Reading a nanobody interface on a mixed strand surface, edit by edit

The difficulty with this site is that it asks for several kinds of chemistry at once. The target offers a strand surface where small, fairly nonpolar side chains (threonine, alanine, valine) lie close to two acids, a lysine and an exposed tryptophan, with backbone groups also available for hydrogen bonding. A binder has to cover the nonpolar parts without burying a charge that has no partner.

The target is a DUF4352 domain-containing protein from Microbacteriaceae, and the stretch used here may be only one domain of it. The binder is a nanobody, numbered sequentially along the chain shown rather than by an antibody scheme. Structures and outcomes alike were computed, with each interface judged by a structure prediction model and nothing measured. Whether any of these designs really binds is unknown.

Target sequence: MVEATWGQVADLGNGVQATIADSKRLEVKAETPGETSGPAVALTVELTNKSQGSIDVGSPIVTLTDQAGVLGQPTTSSPFKPFTGSVAPGKSAAAVLVFLVPRSDAGPFKLSVTYAAGQPTALFSGTI

Starting nanobody: EVQLVESGGGLVQAGGSLRLSCVASGIDISRRVMAWYRQPPGNERDWVATIGYSSAYYADSVKGRFTVSRDNAKNTLYLQMNSLEPEDTATYYCWDLRDDIWGQGTLVTVSS

In silico complex, binder last:
């Protein structure tokens, strides 16, 4: 596990770096059946592949928790944008991860990102 | 070819201000994660500030005194440094995350 604050780089030790490129609060209007509208946070994660081989980023494991350990509810409603399937050497990919959280929840938050199973986890913390 | 060129460093008295510039060529900085780092004499390079797409983040030691910004029309990243202290003495580097490109650095010396 590699810990960083917003804006710092998490160097995963395998040639891959992760960072929080943007963070904001917003209201989500659910567009997919079964998803919920409401106050949310959006976090943009940028992965940079400085290794010699392509990396698969299509199945990340992500979790957002507040200071009390309460989970944010992930949503695929706009502006959610998943990582695309792979990242070639020397290239980057960005995802916008969206979590419903109460408007009153001031954080700080922790975002856990594992870009593929068996890879090191980046743990980011900060306020939005 | 991507290049970052820092300028604006110099000698300043404690309590003073400087604005550093980082002119980029070969990339469009408007949608890039970019950062300032500094290396005090004889020490490791330390993170100072990051500007993301619409957010900025600061190390605790400079928060409230330093401001990172960019001028997209000039393709230039700035670091405004106020209330400078002797501990801010360092070579300051501009950095582009995506291409892992560093500038050559600009020296800031803060005298008491």

The first variant carried two edits, Tyr53 to Phe in CDR2 and Leu97 to Arg in CDR3. The modelled interface deteriorated greatly, and the starting design remained the working design. Tyr53 had paired backbone to backbone with the target's Ala21, hydrogen-bonded to Glu46 and rested against Ala21, Asp22 and Thr44, while Leu97 lay on Thr19. Neither new residue was placed with confidence. Phe lacks the hydroxyl and Arg brings charge to a nonpolar contact, so either edit may have contributed.

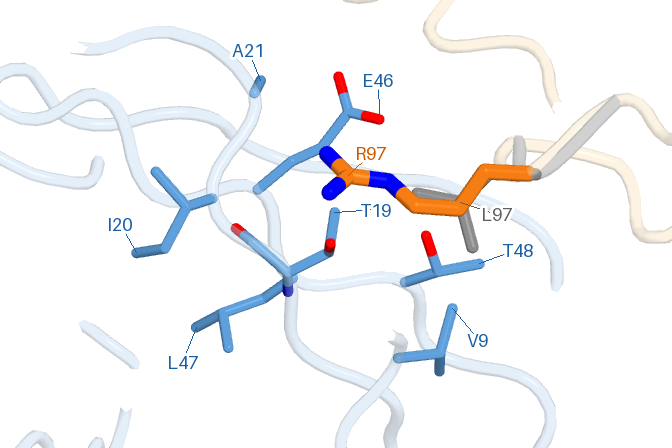
Leu97 to Arg, laid onto the earlier design's pose, near the target's Val9, Thr19, Glu46 and Thr48; old side chain gray, new one orange, target residues blue. Only one of the repeated predictions is pictured each time, with dashes for its possible hydrogen bonds; the discussion ignores those that don't recur across predictions.

Next came Ser55 to Gly in CDR2 together with Leu97 to Asn. Again the modelled interface deteriorated greatly, and neither edit was kept. Ser55 had hydrogen-bonded to the target's Asp22 and to the backbone of Ser23, and glycine has no side chain with which to do that. Asn is also more polar than the Leu that had touched Thr19. The prediction gave no reliable position for either, and the pair cannot be separated.

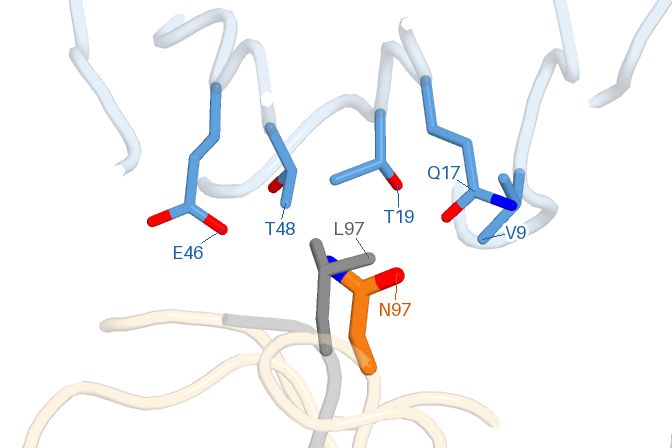
Leu97 to Asn, with the target's Val9, Gln17, Thr19, Glu46 and Thr48.

Arg98 to Tyr, in CDR3, was a single edit. It made the modelled interface deteriorate greatly, so Arg98 stayed. In the working design Arg98 formed a salt bridge with the target's Glu46 and lay against Ser92. Tyr could not be placed with confidence. The likely reason is charge, since Tyr is neutral and cannot form a salt bridge with Glu46.

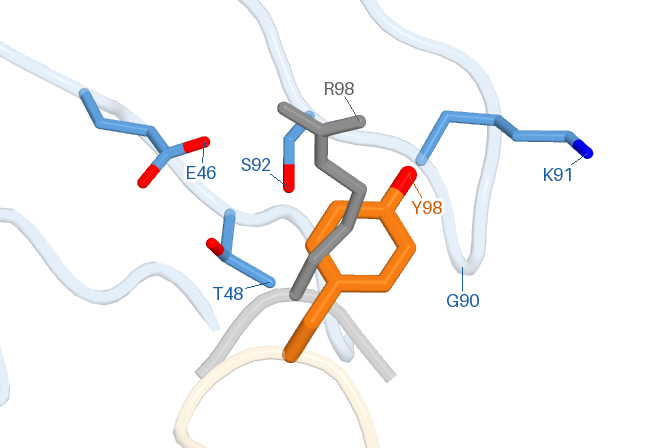
Arg98 to Tyr, with the target's Glu46, Thr48, Gly90, Lys91 and Ser92.

The following variant changed Gly52 to Leu in CDR2. A great deterioration of the modelled interface followed, and the edit was dropped. Gly52 made only a slight contact with the target's Ala21, so no strong interaction was there to lose. Size is the probable problem, as Leu adds a bulky side chain where there was none, and the model was unsure where it would go.

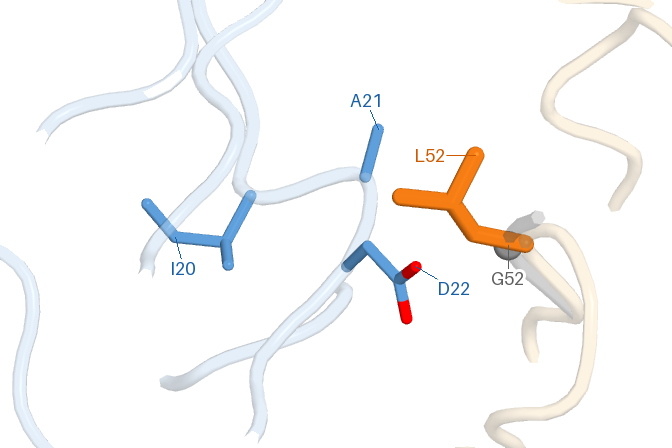
Gly52 to Leu, laid onto the earlier design's pose, beside the target's Ile20, Ala21 and Asp22.

Two CDR2 neighbors were then edited together, Tyr53 to Met and Ser54 to Ala. The modelled interface plainly deteriorated, and the working design did not change. Both edits remove a hydroxyl, where Tyr53 had hydrogen-bonded to the target's Glu46 and Ser54 to Asp22. Those losses may explain the result, but the pose was uncertain and the two effects stay entangled.

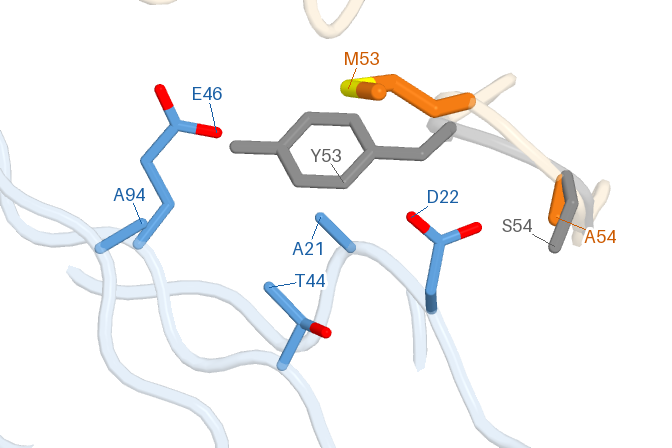
Tyr53 to Met and Ser54 to Ala, with the target's Ala21, Asp22, Thr44, Glu46 and Ala94.

Another pair combined Val33 to Pro in CDR1 with Ser54 to Asn in CDR2. Here the modelled interface plainly improved, and both edits were carried forward. Val33 had touched the target's Thr19 and Ala21, whereas Pro33 touched Ala21 and Glu46. Asn54 kept the hydrogen bond to Asp22 that Ser54 had made. These modest changes do not show which edit helped, or whether both did.

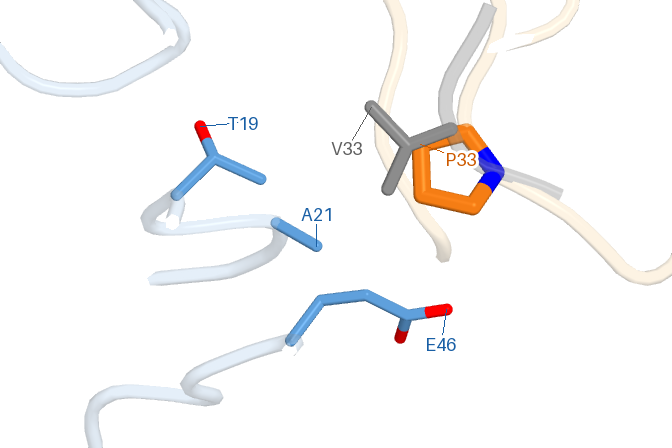
Val33 to Pro, with the target's Thr19, Ala21 and Glu46.

On this new working design, a variant carried Tyr53 to Ile and Tyr57 to Asn, both in CDR2. The modelled interface deteriorated greatly, so both tyrosines were retained. Tyr57 had lain against the target's Trp6, Gly7 and Asp22 while hydrogen-bonding to the side chain and backbone of Ser23. Tyr53 still had its contacts with Ala21, Asp22, Thr44 and Glu46. With two aromatic side chains gone at once, a loss of contact surface seems likely, though no confident placement supports the details.

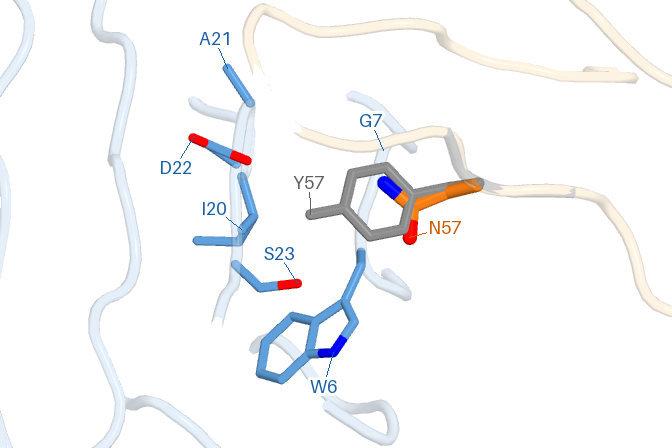
Tyr57 to Asn, laid onto the earlier design's pose, with the target's Trp6, Gly7, Ala21, Asp22 and Ser23.

Pro33 to His returned to CDR1 as a lone edit. The modelled interface deteriorated greatly, and Pro33 stayed in place. The proline had rested against the target's Ala21 and Glu46, and the histidine found no dependable position. His is larger and more polar, which may suit the small, nonpolar Ala21 poorly.

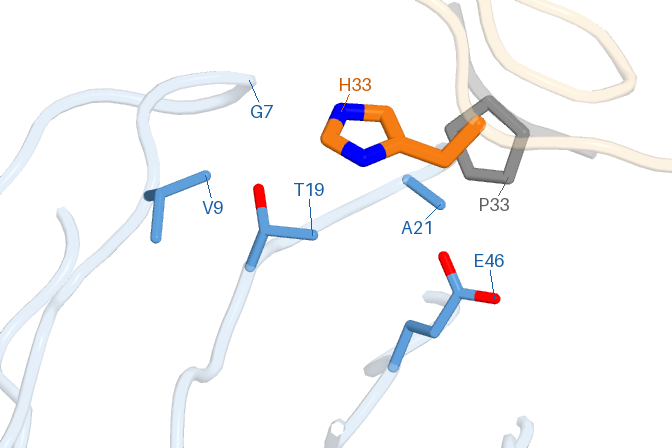
Pro33 to His, with the target's Gly7, Val9, Thr19, Ala21 and Glu46.

In CDR3, the next edit was Leu97 to Tyr. It brought a great deterioration in the modelled interface, and Leu97 was kept. By this stage Leu97 touched the target's Val9 as well as Thr19. Tyr is larger and carries a polar hydroxyl, which may be what this spot tolerates badly, but its placement was too uncertain to show a specific clash or lost contact.

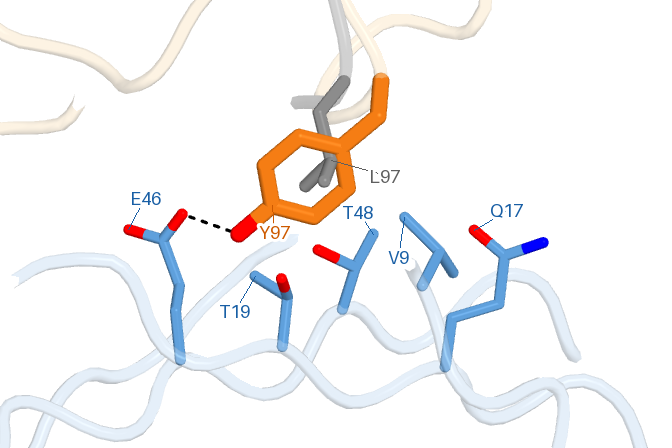
Leu97 to Tyr, with the target's Val9, Gln17, Thr19, Glu46 and Thr48.

A further pair joined Tyr57 to Arg in CDR2 with Trp95 to Phe in CDR3. The modelled interface deteriorated greatly, and neither edit went forward. Tyr57 held its contacts with the target's Trp6, Gly7, Asp22 and Ser23, and Trp95 lay against Val9. Arg gives up the aromatic ring and Phe is smaller than Trp. Either could matter, and the model offered no trustworthy pose to choose between them.

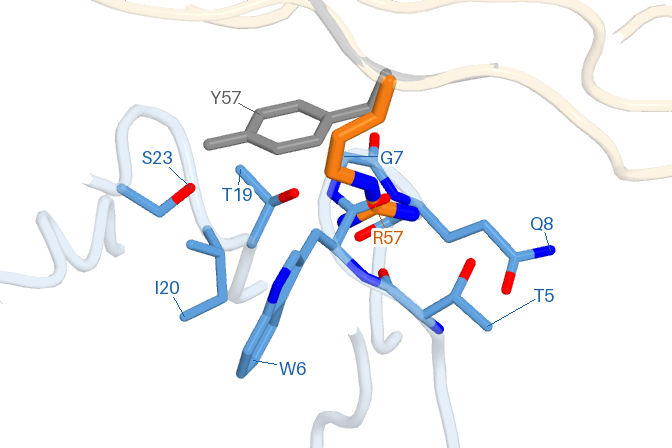
Tyr57 to Arg, laid onto the earlier design's pose, with the target's Thr5, Trp6, Gly7, Gln8 and Ser23.

Leu97 to Phe was the sole edit in the next variant. The modelled interface improved greatly, and Phe97 joined the working design. Where Leu97 had touched only Val9 and Thr19, Phe97 reached Val9, Gln17, Ala18, Thr19, Glu46, Leu47 and Thr48 on the target. Its larger nonpolar surface probably accounts for the gain. Tyr is similar in size but has a hydroxyl, so size alone would not be enough.

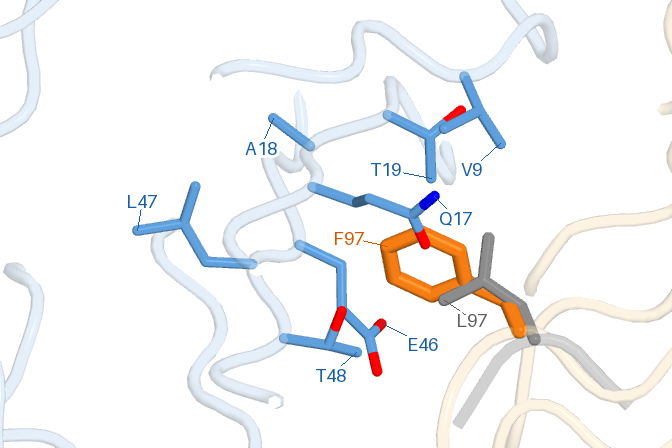
Leu97 to Phe, with the target's Val9, Gln17, Ala18, Thr19, Glu46, Leu47 and Thr48.

Tyr57 to His then tested that CDR2 position by itself. The modelled interface deteriorated greatly, and Tyr57 remained. It had been resting against the target's Trp6 and Gly7 and hydrogen-bonding to Ser23, through both that residue's side chain and its backbone. His is aromatic too, but smaller, and may cover less of Trp6. Its position was not predicted with confidence.

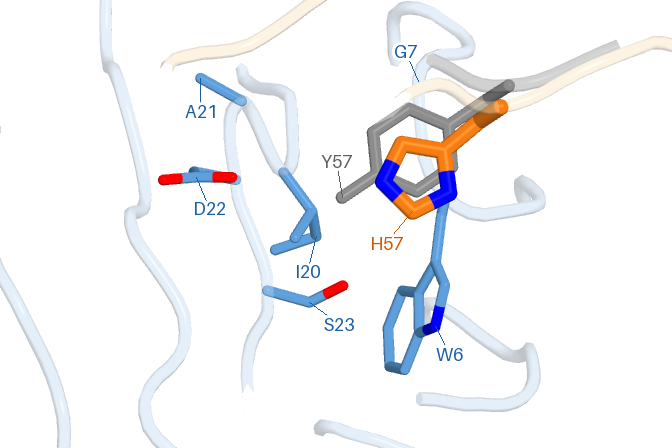
Tyr57 to His, with the target's Trp6, Gly7, Ala21, Asp22 and Ser23.

Arg98 to Gln kept a polar side chain in CDR3 but removed its charge. The modelled interface plainly deteriorated, so the arginine was retained. Gln98 was placed well enough to read: it hydrogen-bonded to the target's Glu46 and touched Ser92, whereas Arg98 had formed a salt bridge with Glu46. A neutral hydrogen bond is probably a weaker answer to that acid than a full positive charge.

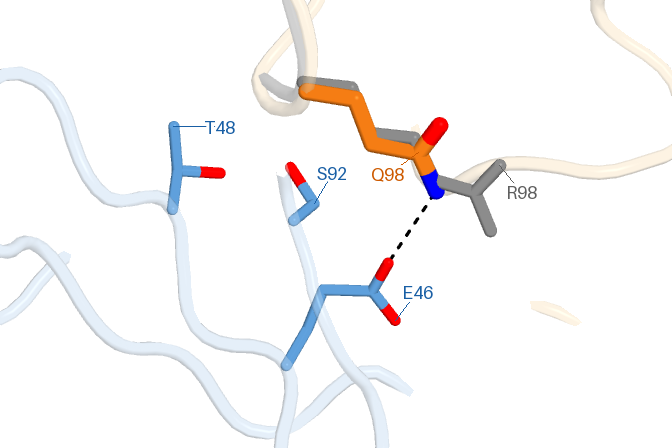
Arg98 to Gln, with the target's Glu46, Thr48 and Ser92.

With Gly52 to Asp, the edit fell again at the CDR2 glycine. The modelled interface deteriorated greatly, and the glycine was kept. Gly52 still made just a light contact with the target's Ala21. Asp adds both bulk and negative charge close to the target's own Asp22, and either could be unfavorable, though the variant's pose was unclear.

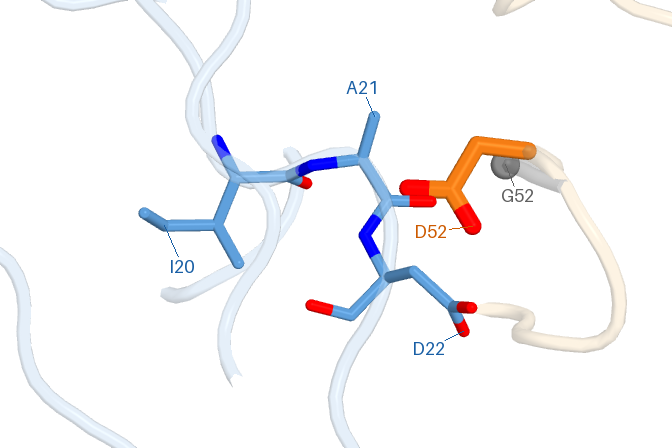
Gly52 to Asp, laid onto the earlier design's pose, beside the target's Ile20, Ala21 and Asp22.

Asp100 to Glu, near the end of CDR3, lengthened an acid without changing its charge. The modelled interface plainly deteriorated, and Asp100 stayed. Asp100 had formed a salt bridge with the target's Lys50. Glu100 still touched Lys50 but hydrogen-bonded to Gln17 instead, while the backbone of the binder's Arg98 gained a hydrogen bond to Lys50. The extra length may have cost the salt bridge, but the new contacts leave the net loss only partly explained.

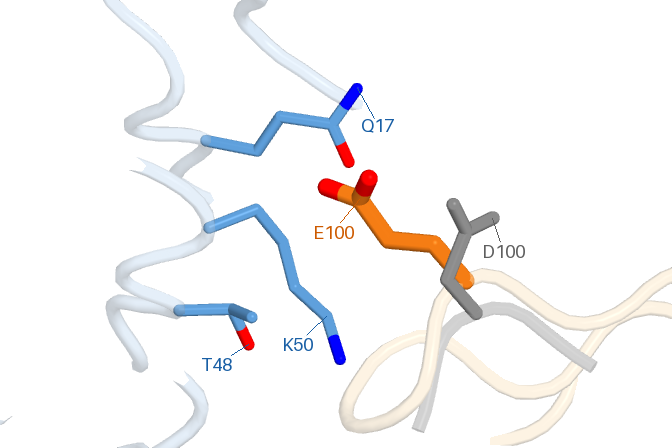
Asp100 to Glu, with the target's Gln17, Thr48 and Lys50.

The next variant paired Asn54 to Ser, a return to the starting residue, with Arg98 to Val. The modelled interface deteriorated greatly, and the working design kept Asn54 and Arg98. Ser54 preserved the hydrogen bond to the target's Asp22. Val98 only grazed Glu46, Thr48, Lys50 and Ser92, and the salt bridge to Glu46 was gone. Losing that charge is the more visible change, but the edits came together and the blame cannot be fully assigned.

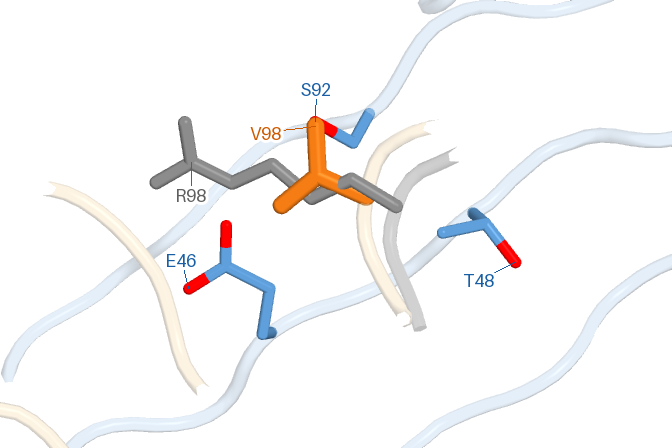
Arg98 to Val, with the target's Glu46, Thr48 and Ser92.

Gly52 to Ala was the smallest side-chain addition possible at that CDR2 position. Even so, the modelled interface deteriorated greatly, and Gly52 remained. Its one light contact, with the target's Ala21, does not explain so large an effect. Ala adds only a methyl group, so the spot may have very little room, but the model did not place the variant confidently.

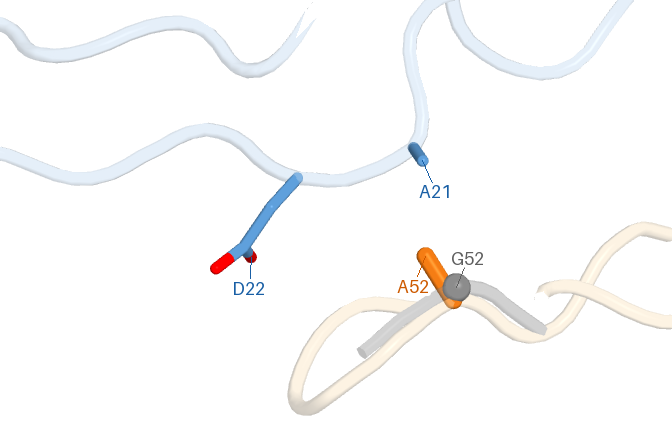
Gly52 to Ala, laid onto the earlier design's pose, beside the target's Ala21 and Asp22.

Phe97 to Asn put a small polar side chain at the CDR3 position. The modelled interface deteriorated greatly, and Phe97 was kept. Asn97 hydrogen-bonded to the target's Lys50 through both its side chain and its backbone, but all the contacts Phe97 had made from Val9 to Thr48 were lost. Asp100 also stopped resting against Lys50. The new hydrogen bonds probably could not make up for the missing nonpolar surface.

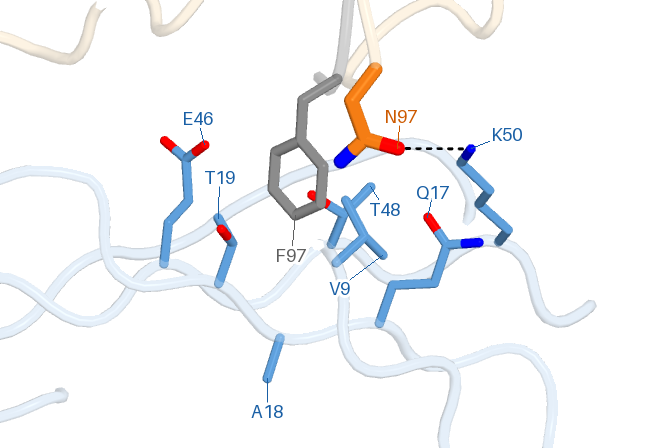
Phe97 to Asn, with the target's Val9, Gln17, Ala18, Thr19, Glu46, Thr48 and Lys50.

Asp99 to Glu, also in CDR3, changed a residue that had no steady contact with the target. The modelled interface plainly improved, and Glu99 was carried forward. Glu99 made a faint contact with the target's Lys50, and the backbone of Arg98 gained a hydrogen bond to that lysine. Pro33 now touched Thr19, yet Asp100 lost its salt bridge and its packing with Lys50. A longer acid may reach the lysine more easily, but gains and losses are mixed, and the contacts do not fully explain the improvement.

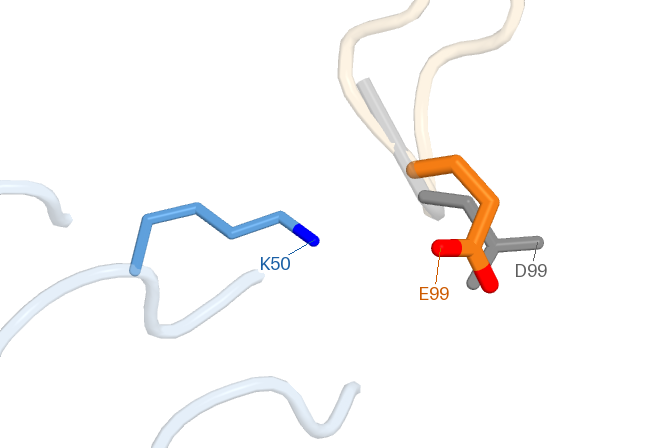
Asp99 to Glu, with the target's Lys50.

That last variant is the overall best, and its modelled interface is greatly improved over the start. It carries Pro33, Asn54, Phe97 and Glu99, and the model is confident in its predicted interface.

Final nanobody: EVQLVESGGGLVQAGGSLRLSCVASGIDISRRPMAWYRQPPGNERDWVATIGYNSAYYADSVKGRFTVSRDNAKNTLYLQMNSLEPEDTATYYCWDFREDIWGQGTLVTVSS

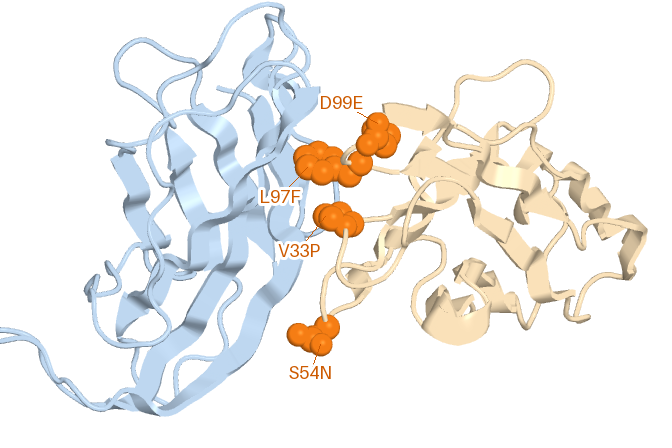
The whole final complex, target pale blue and binder pale orange, with the side chains that differ from the start shown as orange spheres.

What the predictions favor for this target begins with binder position 97, which wants a large, purely nonpolar side chain. Phe covered the patch from Val9 to Thr48 best, Leu was acceptable, and Tyr and Asn each failed alone. Arg failed too, though alongside another edit. Position 98 wants a positive charge facing the target's Glu46: Tyr and Gln were both worse as single edits, and Val was worse in a pair.

In CDR2, position 57 favors Tyr, which covers Trp6 and Gly7 and hydrogen-bonds to Ser23. His failed there alone, and Asn and Arg failed in pairs. Position 52 is best left as Gly, since Ala, Leu and Asp were all much worse. Tyr53, Ser55 and Trp95 have sensible contacts and are prudent to keep, but they were only ever changed alongside other residues, so their separate worth is unproven. Trp47 and Thr50, which meet the target around Gly7 and Gln8, were never varied.

At position 33, Pro is favored over His, but its advantage over Val is not separated from that of Asn54, whose hydrogen bond to Asp22 Ser can also make. Near Lys50, acids are reasonable, with Glu favored at 99 and Asp at 100. The best design lost the Asp100 salt bridge, however, so that bond should not be treated as essential. The main things to avoid are polar groups at 97, a neutral side chain at 98 and any side chain at 52.